Scientist: The target is large ribosomal subunit protein uL6 from the DPANN group.

Target sequence: MRLEEIKKEIEIPEGVEVKIEDKTLTVKGPKGENQKTLLYPSLSTSVQDNKVALSIKNATKKDKTMIGTFQAHVRNLIKGIREGFIYKIKVCSGHFPMTLANEDNTLVINNFMGEKVPRKAKILSGVEVNIEGDIITLSSFDKEKVGQSAANIELATRRAGFDKRVFQDGCYIIEKAGKEIK

Starting binder: QNLIYYYAQYLGFKPSVGLDEKGNLKLDITEQEYKIIVDKVNDIMPELEPEDREILKEDLEEFEKQAEEYLKSQ

Predicted starting complex, target first:
């Protein structure tokens, strides 16, 4: 099973510059600059019309899989360089104001529901934490690290013994990778 | 050829340096590099189309087998 040509394209958004030199993509944007080398047999890579184009002629199923893999990675590279992957977490407290500190890749949550022993959430390396008021903002070039770190925070304030009453204390993800959750 | 080797190269690793006696690529990675490669493949897997995921998973399993044999021989 061979395709005459398989071609995948990635849009280059405003604010991002991509150039190719000897199969190395250089991606430049507001969050920084990164380079990745795309080496694969018969792979053609170009930048045209504000798109990165990846193509292989006489492609096998494995070739299709590799182009799809590279497409996903280049898309994430561009998004990360442009925006970062951002998660926002709302700190909700009623009677017991929480205090939060990011110490040595651990977010320490004090006074959750009056507890004397702090709750802790692991923050994966490379994830930036910014705490302003009742909003925790997490950002990274690495989508999976920021997502896992946000989940760790939300789970750290999960209460044992479910109670459906009025109390809604905890940390809750309200924005995932730039998309608001309501 | 196994797609994970090309992907490892994309990540900046050099998991192969030659051929063994049977003409197969000789794997040369550390245990830390192995874990990072496997983690990164698993991170991207959900973003692929189902049939692409299946093919990449098969290559990941073969890569894991080869890498574990190599690391045990060190």
């Amino acid at each position: 099973m061979r395709l005459e040509e398989i071609k995948k394209e990635i849009e280059i958004p405003e604010g991002v510059e991509v150039k190719i030199e000897d199969k190395t993509l250089t991606v430049k944007g507001p969050k920084g600059e990164n380079q990745k080398t795309l080496l694969y047999p018969s792979l053609s890579t170009s930048v045209q019309d504000n798109k990165v184009a990846l193509s292989i002629k006489n492609a096998t199923k494995k070739d299709k899989t590799m182009i799809g893999t590279f497409q996903a990675h280049v898309r994430n590279l561009i998004k990360g360089i442009r925006e970062g992957f951002i998660y926002k977490i709302k700190v909700c407290s009623g009677h017991f104001p929480m205090t939060l500190a990011n110490e040595d890749n651990t977010l320490v949550i004090n006074n959750f529901m009056g507890e004397k022993v702090p709750r802790k959430a692991k923050i994966l390396s490379g994830v930036e934490v910014n705490i302003e008021g009742d909003i925790i903002t997490l950002s990274s070039f690495d989508k999976e690290k920021v997502g896992q770190s946000a989940a760790n925070i939300e789970l750290a304030t999960r209460r044992a013994g479910f109670d459906k009453r009025v109390f809604q204390d905890g940390c809750y993800i309200i924005e995932k990778a730039g998309k608001e959750i309501k | 050829q196994n797609l994970i080797y090309y992907y490892a190269q994309y990540l900046g690793f050099k998991p192969s340096v030659g051929l063994d006696e049977k003409g197969n690529l000789k794997l040369d990675i550390t245990e830390q590099e192995y874990k990072i490669i496997v983690d990164k493949v698993n991170d991207i897997m959900p973003e692929l189309e189902p049939e692409d995921r299946e093919i990449l998973k098969e290559d990941l399993e073969e890569f894991e087998k080869q890498a574990e044999e190599y690391l045990k021989s060190q």

Every structure and outcome here is computed, with nothing measured.

Does swapping the binder's leucine 3 to valine, aspartate 52 to tyrosine and isoleucine 55 to serine strengthen or weaken the complex?

Colleague: It weakens it, by prediction. In the first helix, Val3 keeps the target's Met66 but loses Tyr40 and Thr65. In the third, Tyr52 reaches the target's Lys8 but gives up a salt bridge to Lys64, while Ser55 trades nonpolar contact for a hydrogen bond to Thr65. Lost charge pairing and smaller hydrophobic side chains may both contribute.

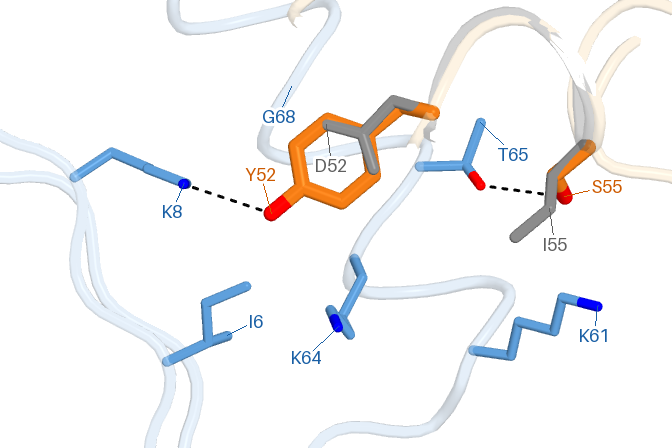
Aspartate 52 to tyrosine and isoleucine 55 to serine near target Lys8, Lys64 and Thr65, with old side chains gray, new ones orange and target residues blue. Throughout, dashed lines are the polar contacts of just the one model drawn; a bond that most other predictions lack is treated as absent in the text.

Scientist: With leucine 3 to isoleucine, aspartate 52 to glutamate and isoleucine 55 to lysine, does the binder attach better?

Colleague: No, about as before in the prediction, so the starting design remains the baseline. Ile3 keeps the target's Thr65 and Met66, Glu52 finds a salt bridge with Lys8, and Lys55 covers the same residues as isoleucine, probably through its long carbon chain.

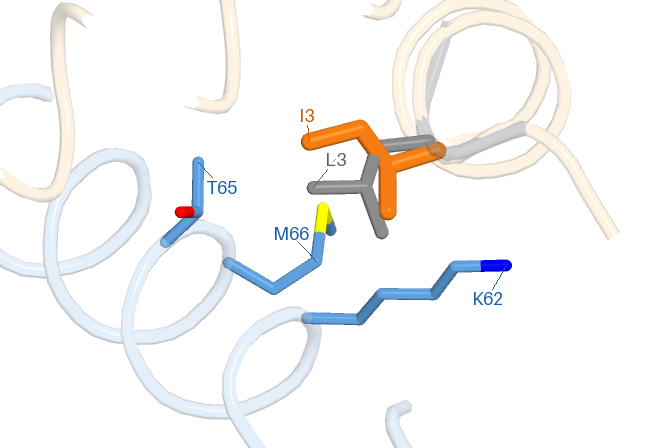
Leucine 3 to isoleucine beside target Lys62, Thr65 and Met66.

Scientist: Do leucine 3 to methionine and isoleucine 55 to leucine bring stronger binding than the baseline's?

Colleague: No, predicted binding weakens. Met3 touches the same target residues as Ile3 did, but Leu55 loses Lys62 and Thr65, keeping only Lys61. That suggests shape matters at 55, though neither swap is tried alone.

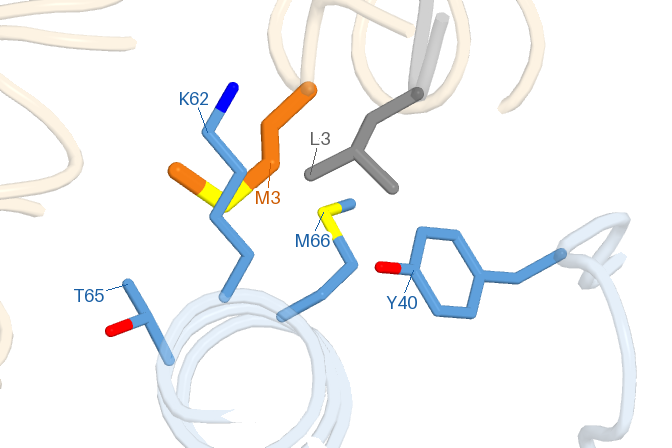
Leucine 3 to methionine among target Tyr40, Lys62, Thr65 and Met66.

Scientist: Does asparagine 2 to phenylalanine undermine what the baseline does well?

Colleague: No, it is predicted to keep pace, and the baseline stays. Near the binder's tip, Asn2 only grazes the target's Lys62, and the ring finds no lasting partner.

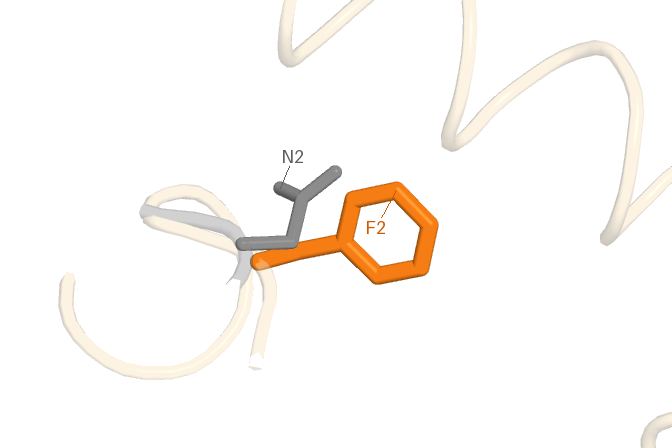
Asparagine 2 to phenylalanine, with no target residue close enough to draw.

Scientist: Do leucine 48 to phenylalanine, isoleucine 55 to tyrosine and aspartate 59 to proline strengthen or weaken the complex?

Colleague: They weaken the modelled complex greatly, leaving no reliable placement. In the baseline, the loop residue Leu48 rests on the target's Thr69, and Asp59 pairs with Lys62. Proline removes that charge and may disrupt the third helix, while the rings could crowd the interface.

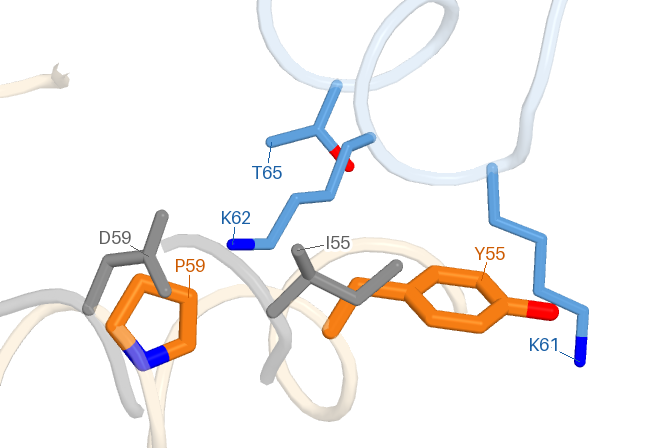
Isoleucine 55 to tyrosine and aspartate 59 to proline, laid onto the earlier pose by target Lys61, Lys62 and Thr65.

Scientist: After aspartate 52 to glycine alone, does the binder attach better?

Colleague: No, it is expected to attach less well. The salt bridge to the target's Lys64 and the hydrogen bond to Thr65 disappear. That loss likely matters, and glycine may also loosen the helix.

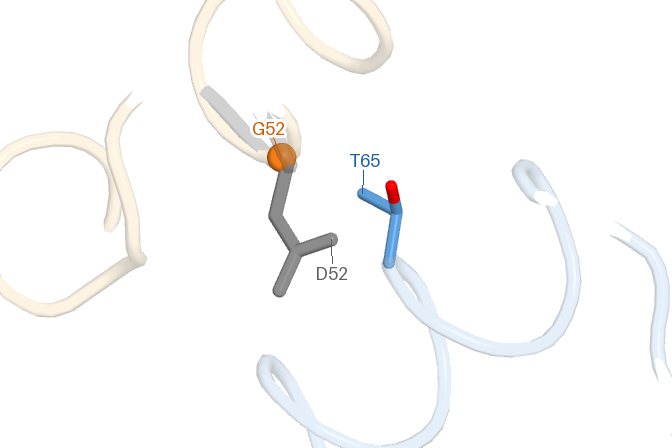
Aspartate 52 to glycine beside target Thr65.

Scientist: Do glutamine 1 to glutamate, leucine 48 to glutamine and glutamate 51 to aspartate give stronger binding?

Colleague: No, predicted binding weakens sharply, and the mutant has no trustworthy pose. Gln1 and Glu51 merely brush the target, so my suspicion falls on making Leu48 polar where it meets the target's Thr69.

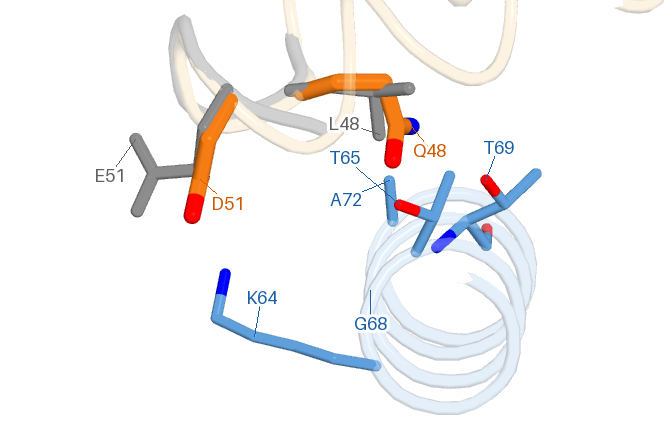
Leucine 48 to glutamine and glutamate 51 to aspartate, laid onto the earlier pose near target Lys64, Thr69 and Ala72.

Scientist: Do tyrosine 7 to histidine and aspartate 28 to asparagine undermine the baseline?

Colleague: No, they build on it in the prediction, and this mutant becomes the baseline. His7, in the first helix, keeps the hydrogen bond to the target's His73 with a smaller ring. Loop position 28 has no stable target contact either way. The binder's Glu47 gains contact with the target's Ala72, but the contacts don't clearly explain the improvement.

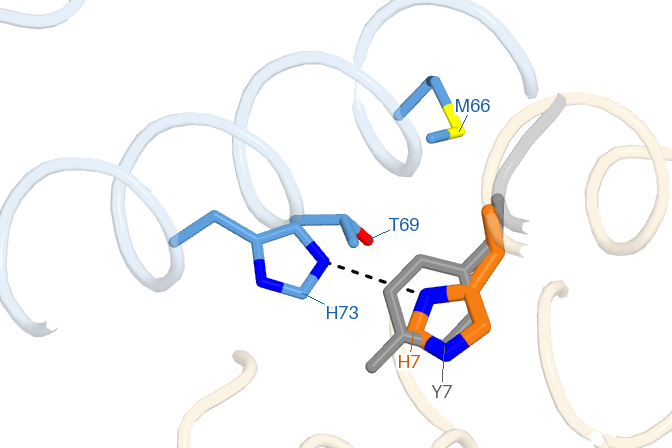
Tyrosine 7 to histidine near target Met66, Thr69 and His73.

Scientist: Do tyrosine 6 to aspartate and tyrosine 10 to glycine strengthen or weaken the complex?

Colleague: They weaken it greatly, as modelled. Tyr6 lies against the target's Tyr40, Pro41 and Met66, and Tyr10 spans Lys36, Leu38, Phe70, His73 and Glu144. Asp6 gains a salt bridge to the target's Lys62, and Gly10 a backbone hydrogen bond to Leu39, but these apparently cannot replace broad aromatic contact.

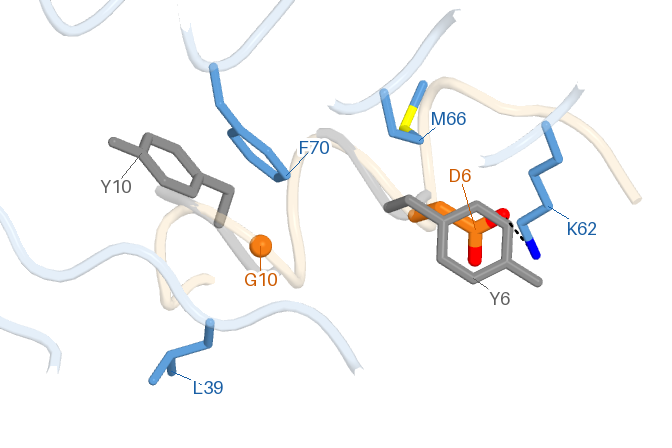
Tyrosine 6 to aspartate and tyrosine 10 to glycine near target Leu39, Lys62, Met66 and Phe70.

Scientist: With leucine 3 to tyrosine, tyrosine 6 to threonine and tyrosine 10 to threonine, does it attach better?

Colleague: No, far less well by prediction, with no dependable pose. Threonine is probably too short to cover the surface those rings did, although extra bulk at position 3 could also interfere.

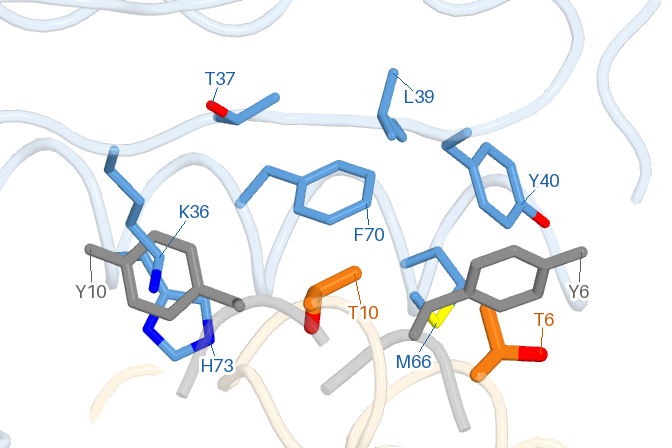
Tyrosines 6 and 10 to threonine near target Lys36, Tyr40, Phe70 and His73.

Scientist: Does aspartate 43 to lysine bring stronger binding?

Colleague: No, computed binding roughly matches the baseline, which stays. This second-helix position loses its salt bridge to the target's Lys176 and gains no partner, so that pairing seems dispensable.

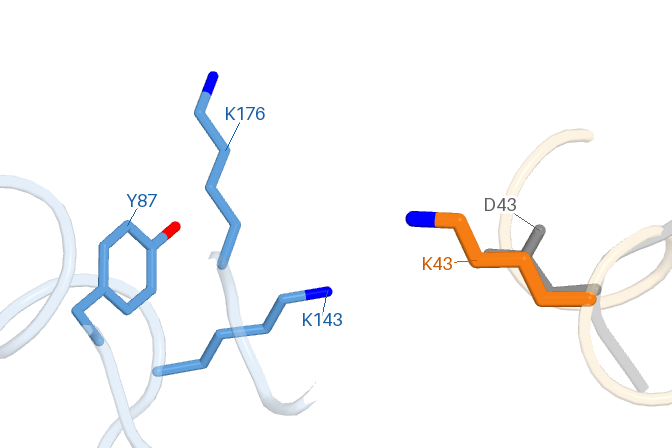
Aspartate 43 to lysine near target Tyr87, Lys143 and Lys176.

Scientist: Does lysine 40 to phenylalanine undermine the baseline?

Colleague: No, it is predicted to build on it, and we carry it forward. Lys40, in the second helix, touches the target's Gly147, whereas Phe40 settles against His73 and Glu144. A flat, nonpolar ring plausibly fills this space better than a flexible, charged chain.

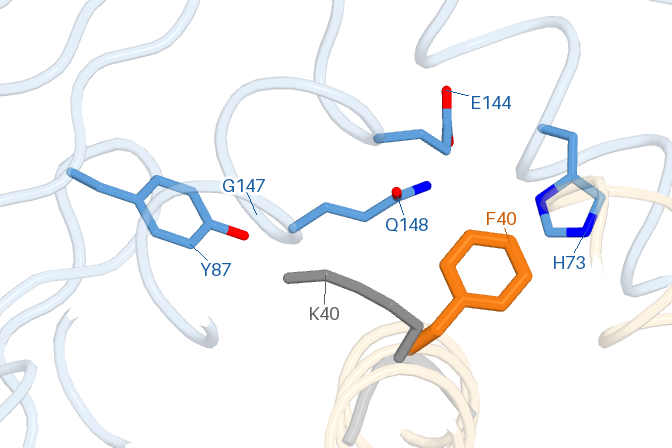
Lysine 40 to phenylalanine among target His73, Glu144 and Gly147.

Scientist: Do histidine 7 to tyrosine, glutamine 9 to glutamate and lysine 35 to alanine strengthen or weaken the complex?

Colleague: They strengthen the predicted complex, and all join the baseline. By now His7 sits against the target's Met66 and Thr69; the restored tyrosine keeps both and adds a hydrogen bond to Thr69. Position 9 still only skims the target's Leu39. Ala35, in the second helix, loses a salt bridge to the target's Glu154 but stays against Leu155, while the binder's Asp39 gains one to Lys176. No swap can take sole credit.

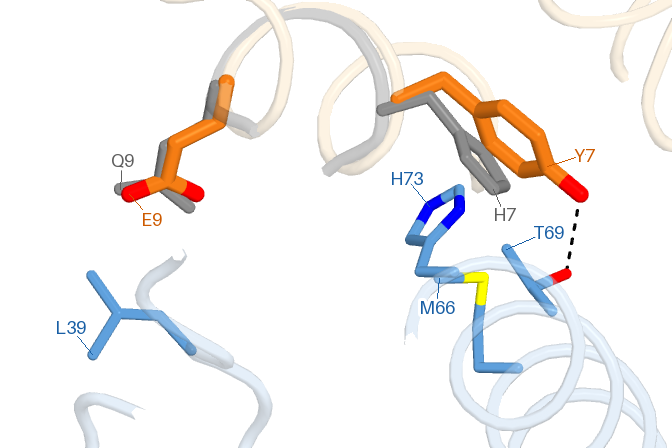
Histidine 7 to tyrosine and glutamine 9 to glutamate near target Leu39, Met66 and Thr69.

Scientist: After leucine 11 to arginine and tyrosine 34 to alanine, does it attach better?

Colleague: No, it is expected to attach far less well. Arg11, in the first helix, still hydrogen bonds to the target's Gln148 but loses leucine's contact with Glu144. Tyr34 has no lasting target contact, though removing it might unsettle the binder's fold.

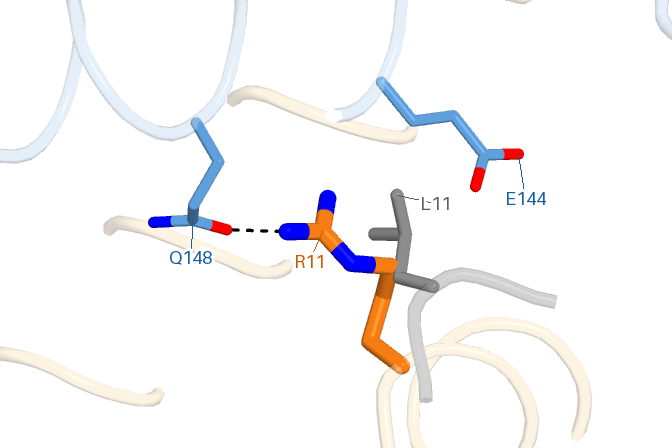
Leucine 11 to arginine beside target Glu144 and Gln148.

Scientist: Do aspartate 43 to glutamate and leucine 48 to proline give stronger binding?

Colleague: No, predicted binding falls steeply, with no credible pose. Position 43 tolerated even a charge reversal earlier, so proline is the likelier cause. It may distort the loop where Leu48 now meets the target's Gly68.

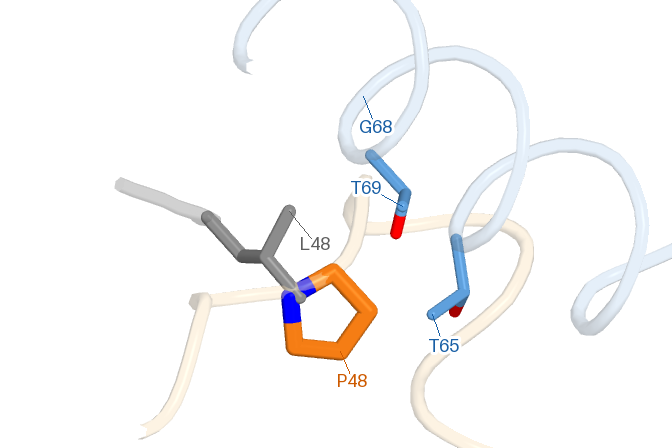
Leucine 48 to proline, laid onto the earlier pose by target Thr65, Gly68 and Thr69.

Scientist: Which design is best overall, and what does this target want?

Colleague: The best carries glutamine 9 to glutamate, aspartate 28 to asparagine, lysine 35 to alanine and lysine 40 to phenylalanine. It is predicted to bind far better than the start, with a confidently modelled interface.

Final binder: QNLIYYYAEYLGFKPSVGLDEKGNLKLNITEQEYAIIVDFVNDIMPELEPEDREILKEDLEEFEKQAEEYLKSQ

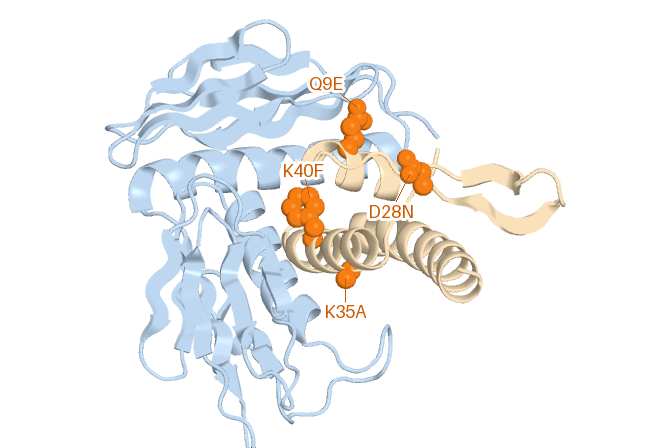
The final complex, with the target pale blue, the binder pale orange and changed side chains as orange spheres.

Colleague: The predictions favor aromatic rings at binder positions 6, 10 and 40, covering the target's surface from Tyr40 and Met66 to His73 and Glu144. Phe40 is the only gain traced to a single swap. Position 7 accommodates tyrosine or histidine. Leucine or isoleucine suits position 3, leucine appears to suit 11 and 48, and 55 seems to need a side chain reaching the target's Lys62. An acid at 52 complements the target's Lys64 or Lys8, while binder positions 2 and 43 look tolerant.

The predictions argue against glycine at 52 and, less certainly because those swaps come in groups, against shrinking Tyr6 and Tyr10, replacing Leu48, putting proline at 59, or combining arginine at 11 with alanine at 34.